A methionine stands near the start of a helix in a carrier domain-containing protein from Paenibacillus, its long, flexible, sulfur-bearing side chain flanked by two small serines. This protein is our target, and the binder is a nanobody of 116 residues.

The target sequence is: MNQTAMEAVIIEHVKQILPQQIEIEPTTKLLETGIDSMSFIRLVVLLEEAFNIVIEDEEILLENFTSVETIRNLIQKCLDSKQ

The starting nanobody is: EVQLVESGGGLVQPGRSLTLSCAASGFTVSGNPTGWYRQAPGKQRELVAAIYGSRTIYADSVKGRFTISRDNAKNSIYLQMNSLRPEDTALYYCAALIMAEDKQYWGQGTQVTVSS

All structures and binding changes here are computed predictions, not measurements. Residues are numbered sequentially along each chain, without an antibody numbering scheme. Each mutant is made from, and compared with, the best design so far, called the reference. At first this is the starting nanobody, which cannot be placed on the target with confidence.

We first assess the R55Y/L97N mutant, and its predicted binding is weaker than that of the reference. An aromatic ring replaces a positive charge in CDR2, the second of the nanobody's binding loops, and a polar amide replaces a leucine in CDR3. Neither design has a reliable placement, so contacts cannot explain the loss.

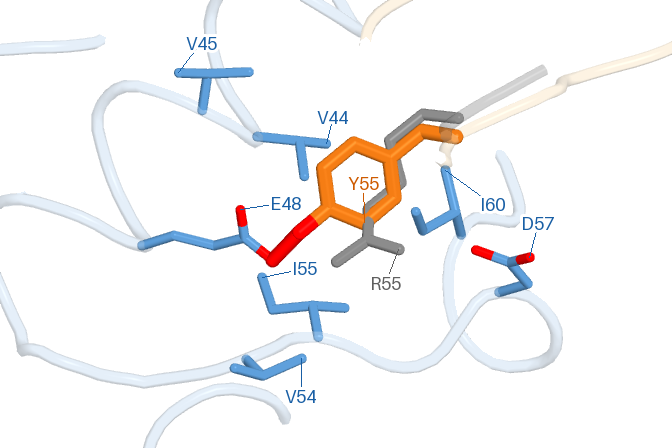
The R55Y edit with target Val44, Val45, Glu48 and Asp57; close-ups show the old side chain in gray, the new one in orange and target residues in blue. Here and below, any dashes link polar atoms that lie close in one sampled model; the description keeps to bonds found in a majority of the models.

For A50F/D102Y, the prediction is impaired binding. Both edits install aromatic rings, one in place of a methyl group in CDR2 and the other in place of a carboxylate in CDR3. The binding geometry remains uncertain, and the edits are dropped.

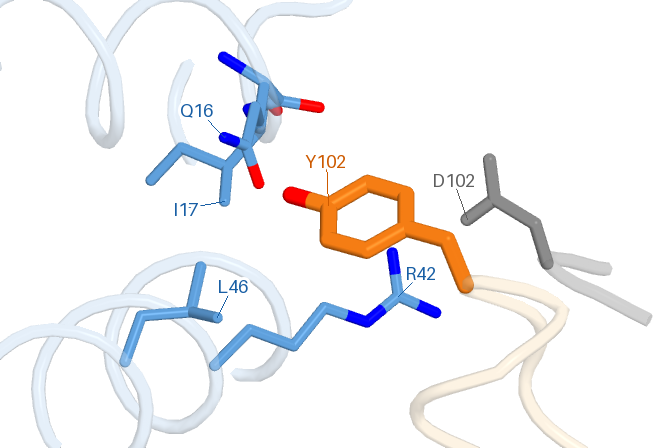
The D102Y edit with target Gln16, Ile17, Arg42 and Leu46.

All told, the I51W/R55T/I57V mutant is expected to bind more weakly than the reference. Within CDR2 it enlarges one hydrophobic side chain, shortens another and removes a positive charge. Again there are no dependable contacts to interpret, and the starting design stands.

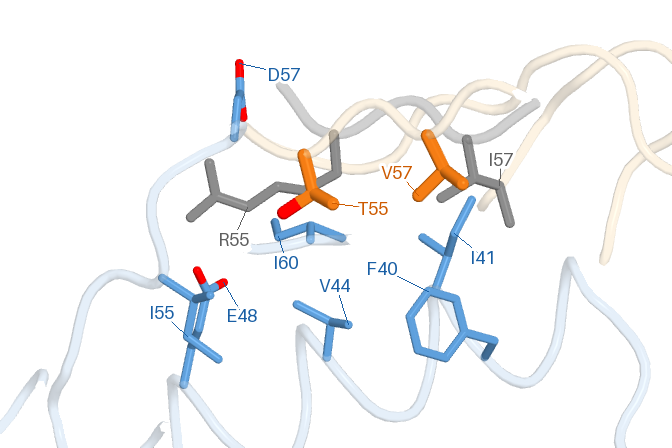
The R55T and I57V edits with target Phe40, Ile41, Glu48 and Ile60.

The binder bearing R55K/Q104Y is predicted to engage the target more tightly than the reference does. A defined interface now appears. In CDR2, Lys55 lies against target Ile41, Glu48 and Ile60, forms a salt bridge with Glu48 and hydrogen-bonds to the backbone of target Ile55. Lysine suits such a mixed surface, having a hydrocarbon stem and a charged tip. In CDR3, Tyr104 rests against target Asp36 and Met38 and hydrogen-bonds to the aspartate. The credit cannot be divided between the edits, and both pass into the new reference.

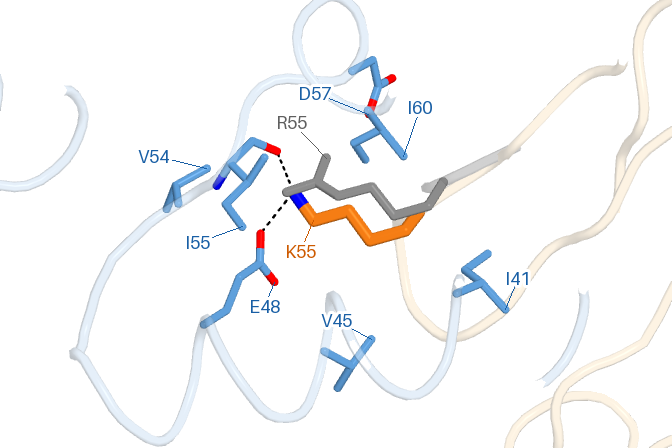
The R55K edit with target Ile41, Glu48, Ile55 and Ile60.

Next to be assessed is S54N/I57V/M99W, whose modelled binding is weaker than that of the reference. Before the edits, binder Ser54 has no consistent partner, Ile57 meets target Phe40, Ile41 and Ile60, and binder Met99 leans on target Arg42. Afterward the nanobody has no reliable placement. Valine may cover the hydrophobic patch less fully, or tryptophan may be too bulky, but this mutant isolates neither effect.

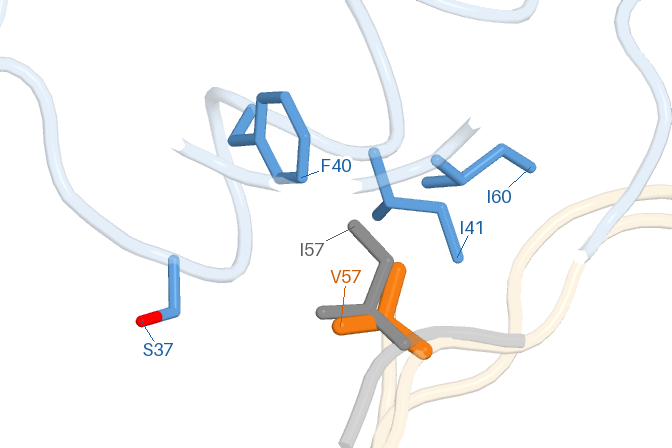
The I57V edit with target Ser37, Phe40, Ile41 and Ile60.

The computed result for I57L/L97E/M99L is greatly improved binding. Leu57 keeps the isoleucine's three partners and adds target Leu61 and Leu62, perhaps because its branch lies farther from the backbone. In CDR3, Leu97 had touched target Met38, whereas Glu97 forms a salt bridge with target Arg42. Binder Leu99 lies against that same arginine, as the methionine did.

The surroundings adjust too. Binder Pro33 moves from target Met38 to Arg42, while in the framework Leu47 gains contact with Met38 and Tyr37 hydrogen-bonds to its backbone. Binder Tyr104 loses its hydrogen bond to target Asp36. Wider hydrophobic coverage and a new charge pair plausibly share in the gain, and all three edits are carried forward.

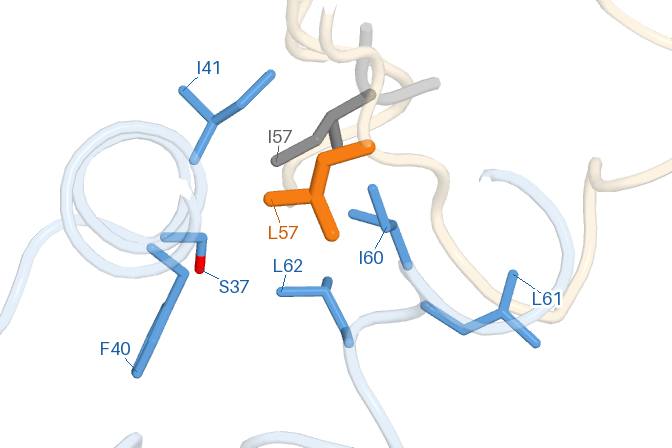
The I57L edit with target Phe40, Ile41, Ile60, Leu61 and Leu62.

Overall, the L99W mutant is predicted to bind more weakly than this new reference. The tryptophan in CDR3 preserves the contact with target Arg42 and even reaches target Gln16, so no lost partner accounts for the decline. A large, rigid ring may simply fit less well among these polar side chains. Leu99 stays.

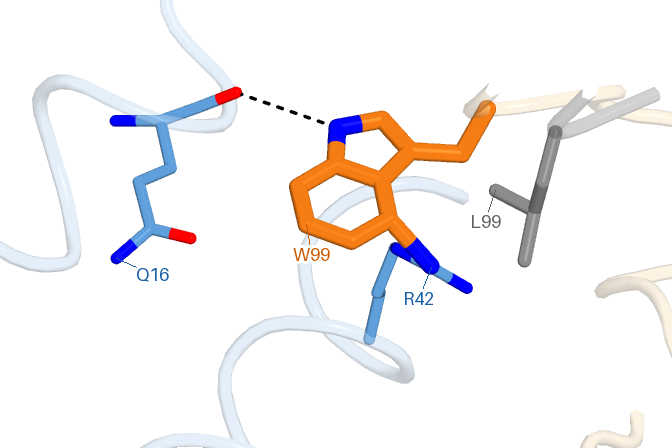
The L99W edit with target Gln16 and Arg42.

With G35D, the modelled binder engages the target far less tightly than the reference does. Gly35 in CDR1 just grazes target Met38, and with aspartate there the complex is no longer well defined. The likely reason is that glycine leaves room for the methionine, whereas aspartate puts both bulk and charge beside a nonpolar group.

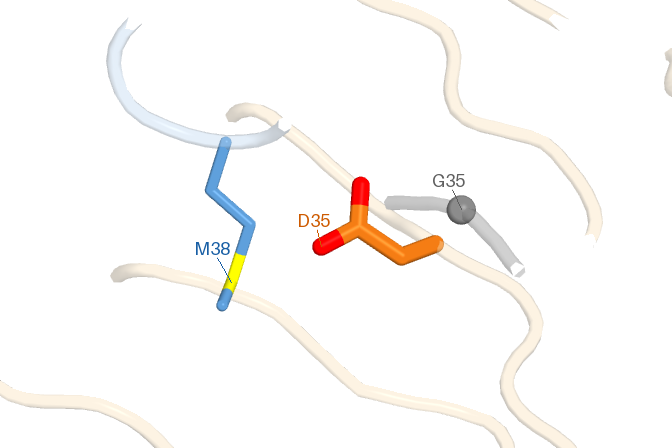
The G35D edit with target Met38.

In the case of P33W/Y52V, predicted binding is much weaker than that of the reference. Pro33 in CDR1 ordinarily contacts target Arg42, and Tyr52 in CDR2 spreads across target Ile41, Arg42 and Val45. The mutant cannot be positioned with confidence. Enlarging one residue while shrinking the other probably spoils the fit to the target helix, though either edit could be chiefly responsible.

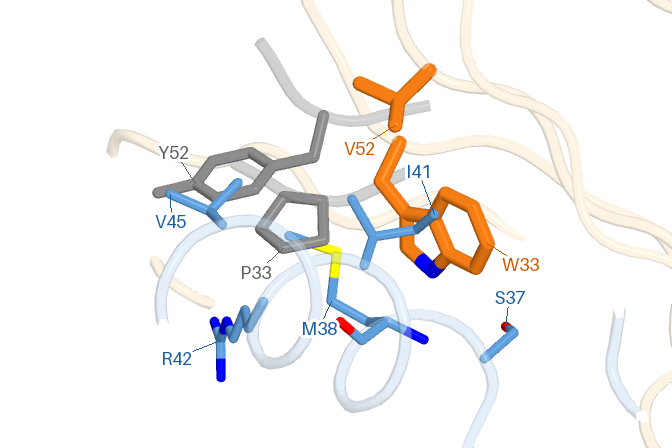
The P33W and Y52V edits with target Met38, Ile41, Arg42 and Val45.

For K103R, the prediction is essentially unaltered binding. Neither lysine nor arginine at this CDR3 position keeps a contact with the target, and the charge is conserved. A hydrogen bond appears elsewhere, between binder Asp60 and the backbone of target Glu63, without evident benefit. The reference keeps Lys103.

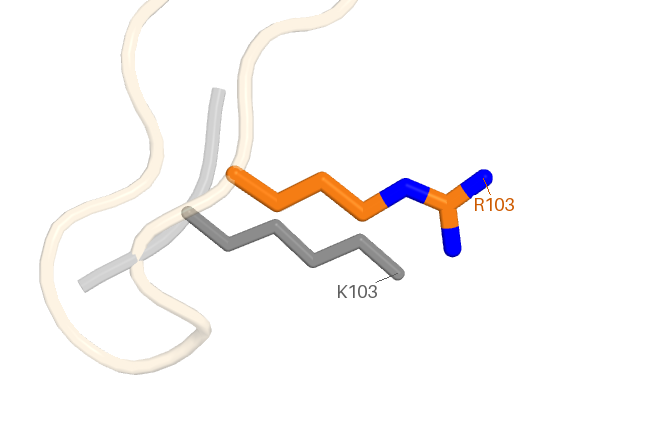
The K103R edit, with no target residue near enough to draw.

Taken as a whole, the K55R/Y104P mutant is expected to bind far more weakly. Arg55 looks well supplied with partners: it retains the salt bridge to target Glu48 and the hydrogen bond to the target Ile55 backbone, and adds a salt bridge to target Asp57. Pro104, however, only brushes target Asp36, where the tyrosine had covered Asp36 and Met38 and hydrogen-bonded to Ser39.

Binder Tyr37, Leu47 and Ala50 also lose interactions with target Met38. New contacts from binder Pro33 to that methionine and from binder Glu97 to target Ser39 evidently do not compensate. The pattern casts suspicion on the proline, but does not clear the arginine. An extra salt bridge is no guarantee of a better interface.

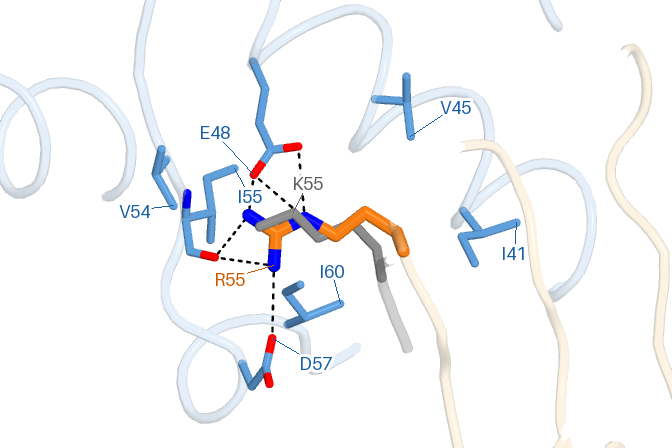
The K55R edit with target Ile41, Glu48, Ile55 and Asp57.

The binder carrying G53L is predicted to hold the target more tightly than the reference does. Gly53 in CDR2 makes no lasting contact, but leucine reaches target Val45. Because the edit stands alone, the gain belongs to it, and burial of additional nonpolar surface is the natural explanation. This mutant becomes the reference.

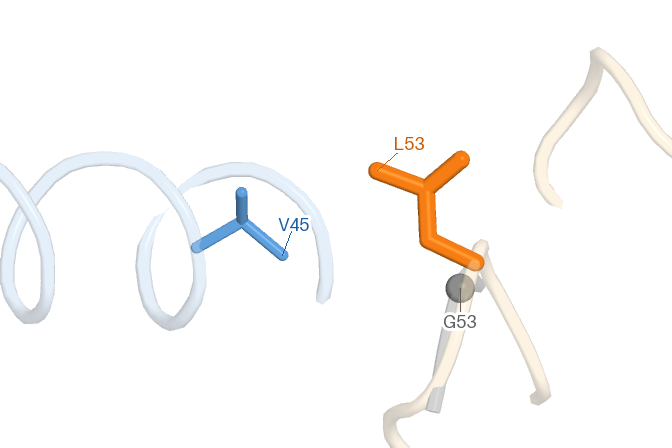
The G53L edit with target Val45.

When I51V is assessed, its computed binding is about on par with that of the reference. Both side chains at this CDR2 position only skim target Ile41, so removing a methyl group probably matters little to the interface. Binder Lys55 picks up a contact with target Val44, but with no clear gain the edit is not kept.

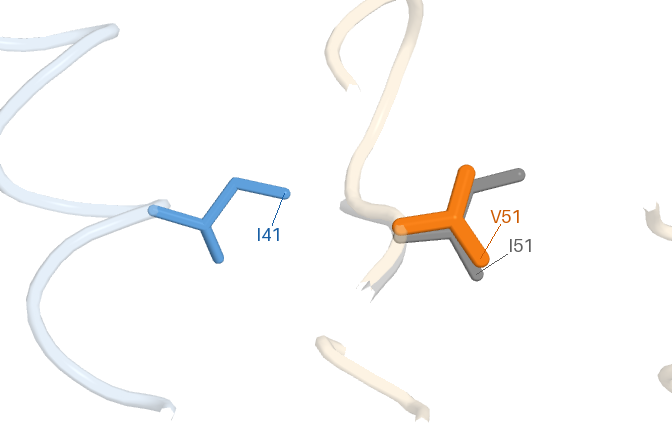
The I51V edit with target Ile41.

The modelled outcome for L53W/L57I/E97Q is severely impaired binding. Despite its size, Trp53 makes only glancing contact with target Val45. Ile57 gives up target Phe40. Gln97, similar to glutamate in shape but uncharged, loses the salt bridge to target Arg42 and the hydrogen bond to target Ser39. The backbone hydrogen bond between binder Tyr58 and target Leu62 disappears as well. With several interactions failing together, no single edit can take the blame.

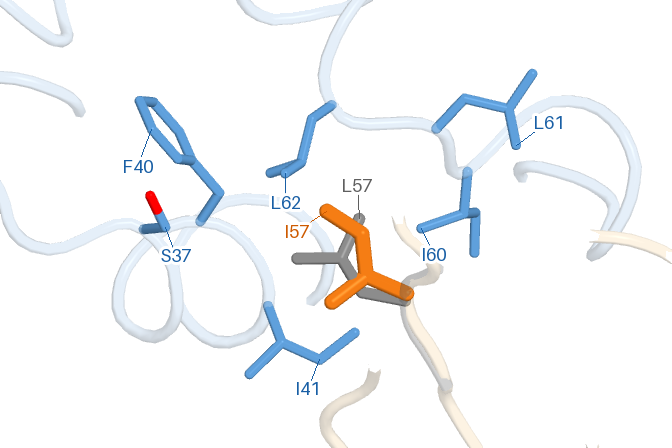
The L57I edit with target Phe40, Ile41, Ile60, Leu61 and Leu62.

All told, the Y52R/T56S/Y58R mutant is predicted to bind much as the reference does. Of the tyrosine's partners, Arg52 keeps only target Ile41, while binder Leu53 and Leu57 lose target Val45 and Ile41, respectively. Ser56, like the threonine, makes only marginal contacts. On the other hand, Arg58 retains the backbone hydrogen bond to target Leu62, adds another to target Ile60 and lies against target Leu61, and binder Pro33 reaches target Ile41. Gains and losses appear to cancel, and the reference is unchanged.

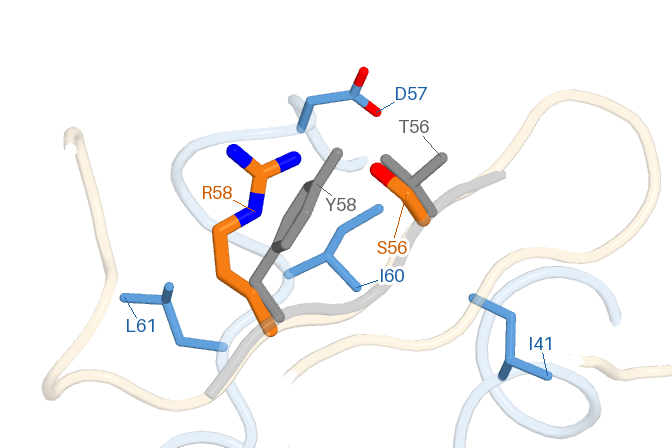
The Y58R and T56S edits with target Ile41, Asp57, Ile60 and Leu61.

Bearing Y52Q/L53Y/L57Y, the binder is expected to engage the target far less tightly than the reference does. Gln52 keeps target Ile41 and Val45 but loses Arg42, and Tyr53 still meets target Val45. Tyr57 loses target Ile41 and Leu61. Nearby, binder Tyr58 forfeits its backbone bond to target Leu62, and binder Asp60 parts from target Glu63. One reading is that a ring at binder position 57 pushes the two backbones apart, although the other CDR2 edits may contribute.

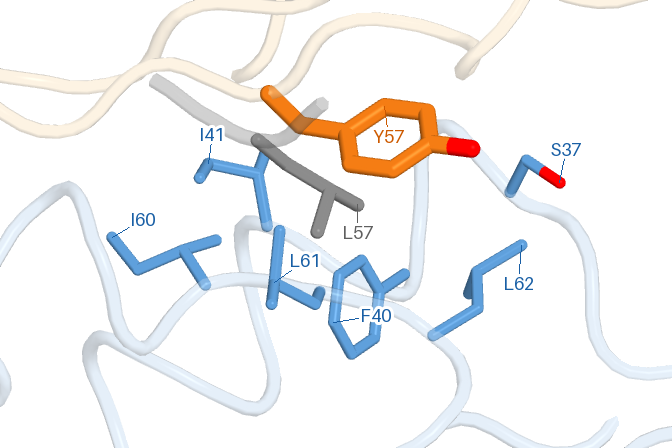
The L57Y edit with target Phe40, Ile41, Ile60, Leu61 and Leu62.

Turning to A95F, we find predicted binding much weaker than that of the reference. Ala95, at the base of CDR3, scarcely reaches target Met38, and phenylalanine makes fuller contact with it. Yet the backbone bond between binder Tyr58 and target Leu62 is lost. This suggests that the ring crowds the methionine and shifts the whole nanobody, so that a local gain in contact is paid for elsewhere.

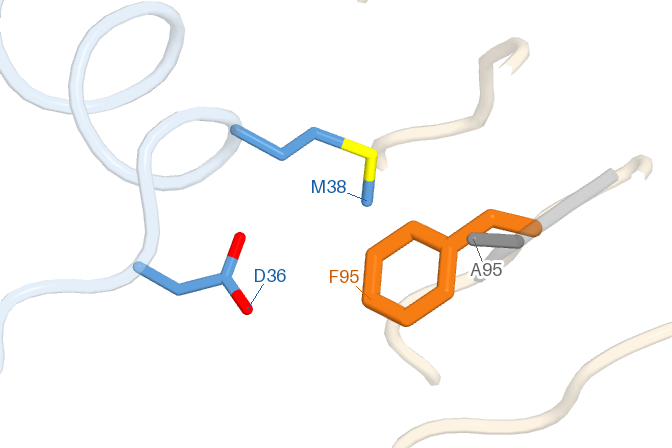
The A95F edit with target Asp36 and Met38.

The best design is therefore G53L/R55K/I57L/L97E/M99L/Q104Y. Its predicted binding is far stronger than that of the starting nanobody, although the modelled interface is only moderately confident.

Its sequence is: EVQLVESGGGLVQPGRSLTLSCAASGFTVSGNPTGWYRQAPGKQRELVAAIYLSKTLYADSVKGRFTISRDNAKNSIYLQMNSLRPEDTALYYCAAEILAEDKYYWGQGTQVTVSS

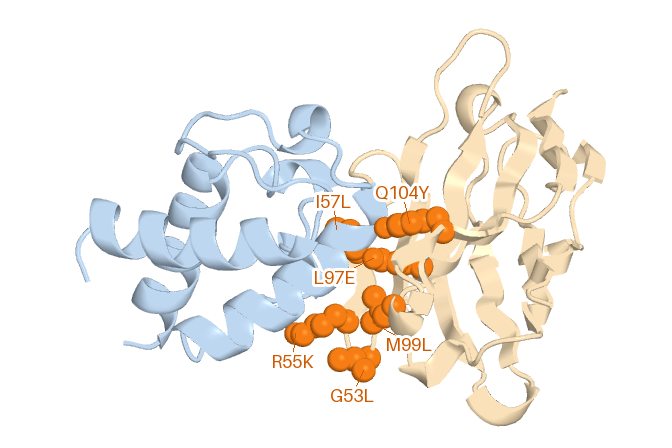
The whole final complex, with the target in pale blue, the binder in pale orange and the side chains that differ from the start as orange spheres.

The predictions favor a binder that surrounds target Met38 without crowding it. Binder Tyr37, Leu47, Ala50 and Tyr104 supply the nonpolar and aromatic walls, while Gly35 and Ala95 stay small. Target Arg42 is met by an acidic residue at binder position 97, with the nonpolar Pro33 and Leu99 alongside. In CDR2, leucine is favored at position 53 for target Val45, and at position 57 for the patch formed by target Phe40, Ile41, Ile60, Leu61 and Leu62. Binder Lys55 offers a positive charge to target Glu48, and binder Tyr52 spans the helix, though it can be exchanged in at least one combination. Of the retained edits, only G53L is tested alone, and the others are supported as groups.

The predictions disfavor charge or bulk at binder position 35 and large aromatic rings at 95 and 99, and possibly at 57. They also argue for preserving the backbone hydrogen bond from binder position 58 to target Leu62, whose loss repeatedly accompanies a large decline. Conservative edits at binder positions 51 and 103 make little difference. On this target, predicted binding depends more on how well side chains fit together than on how much any one of them touches.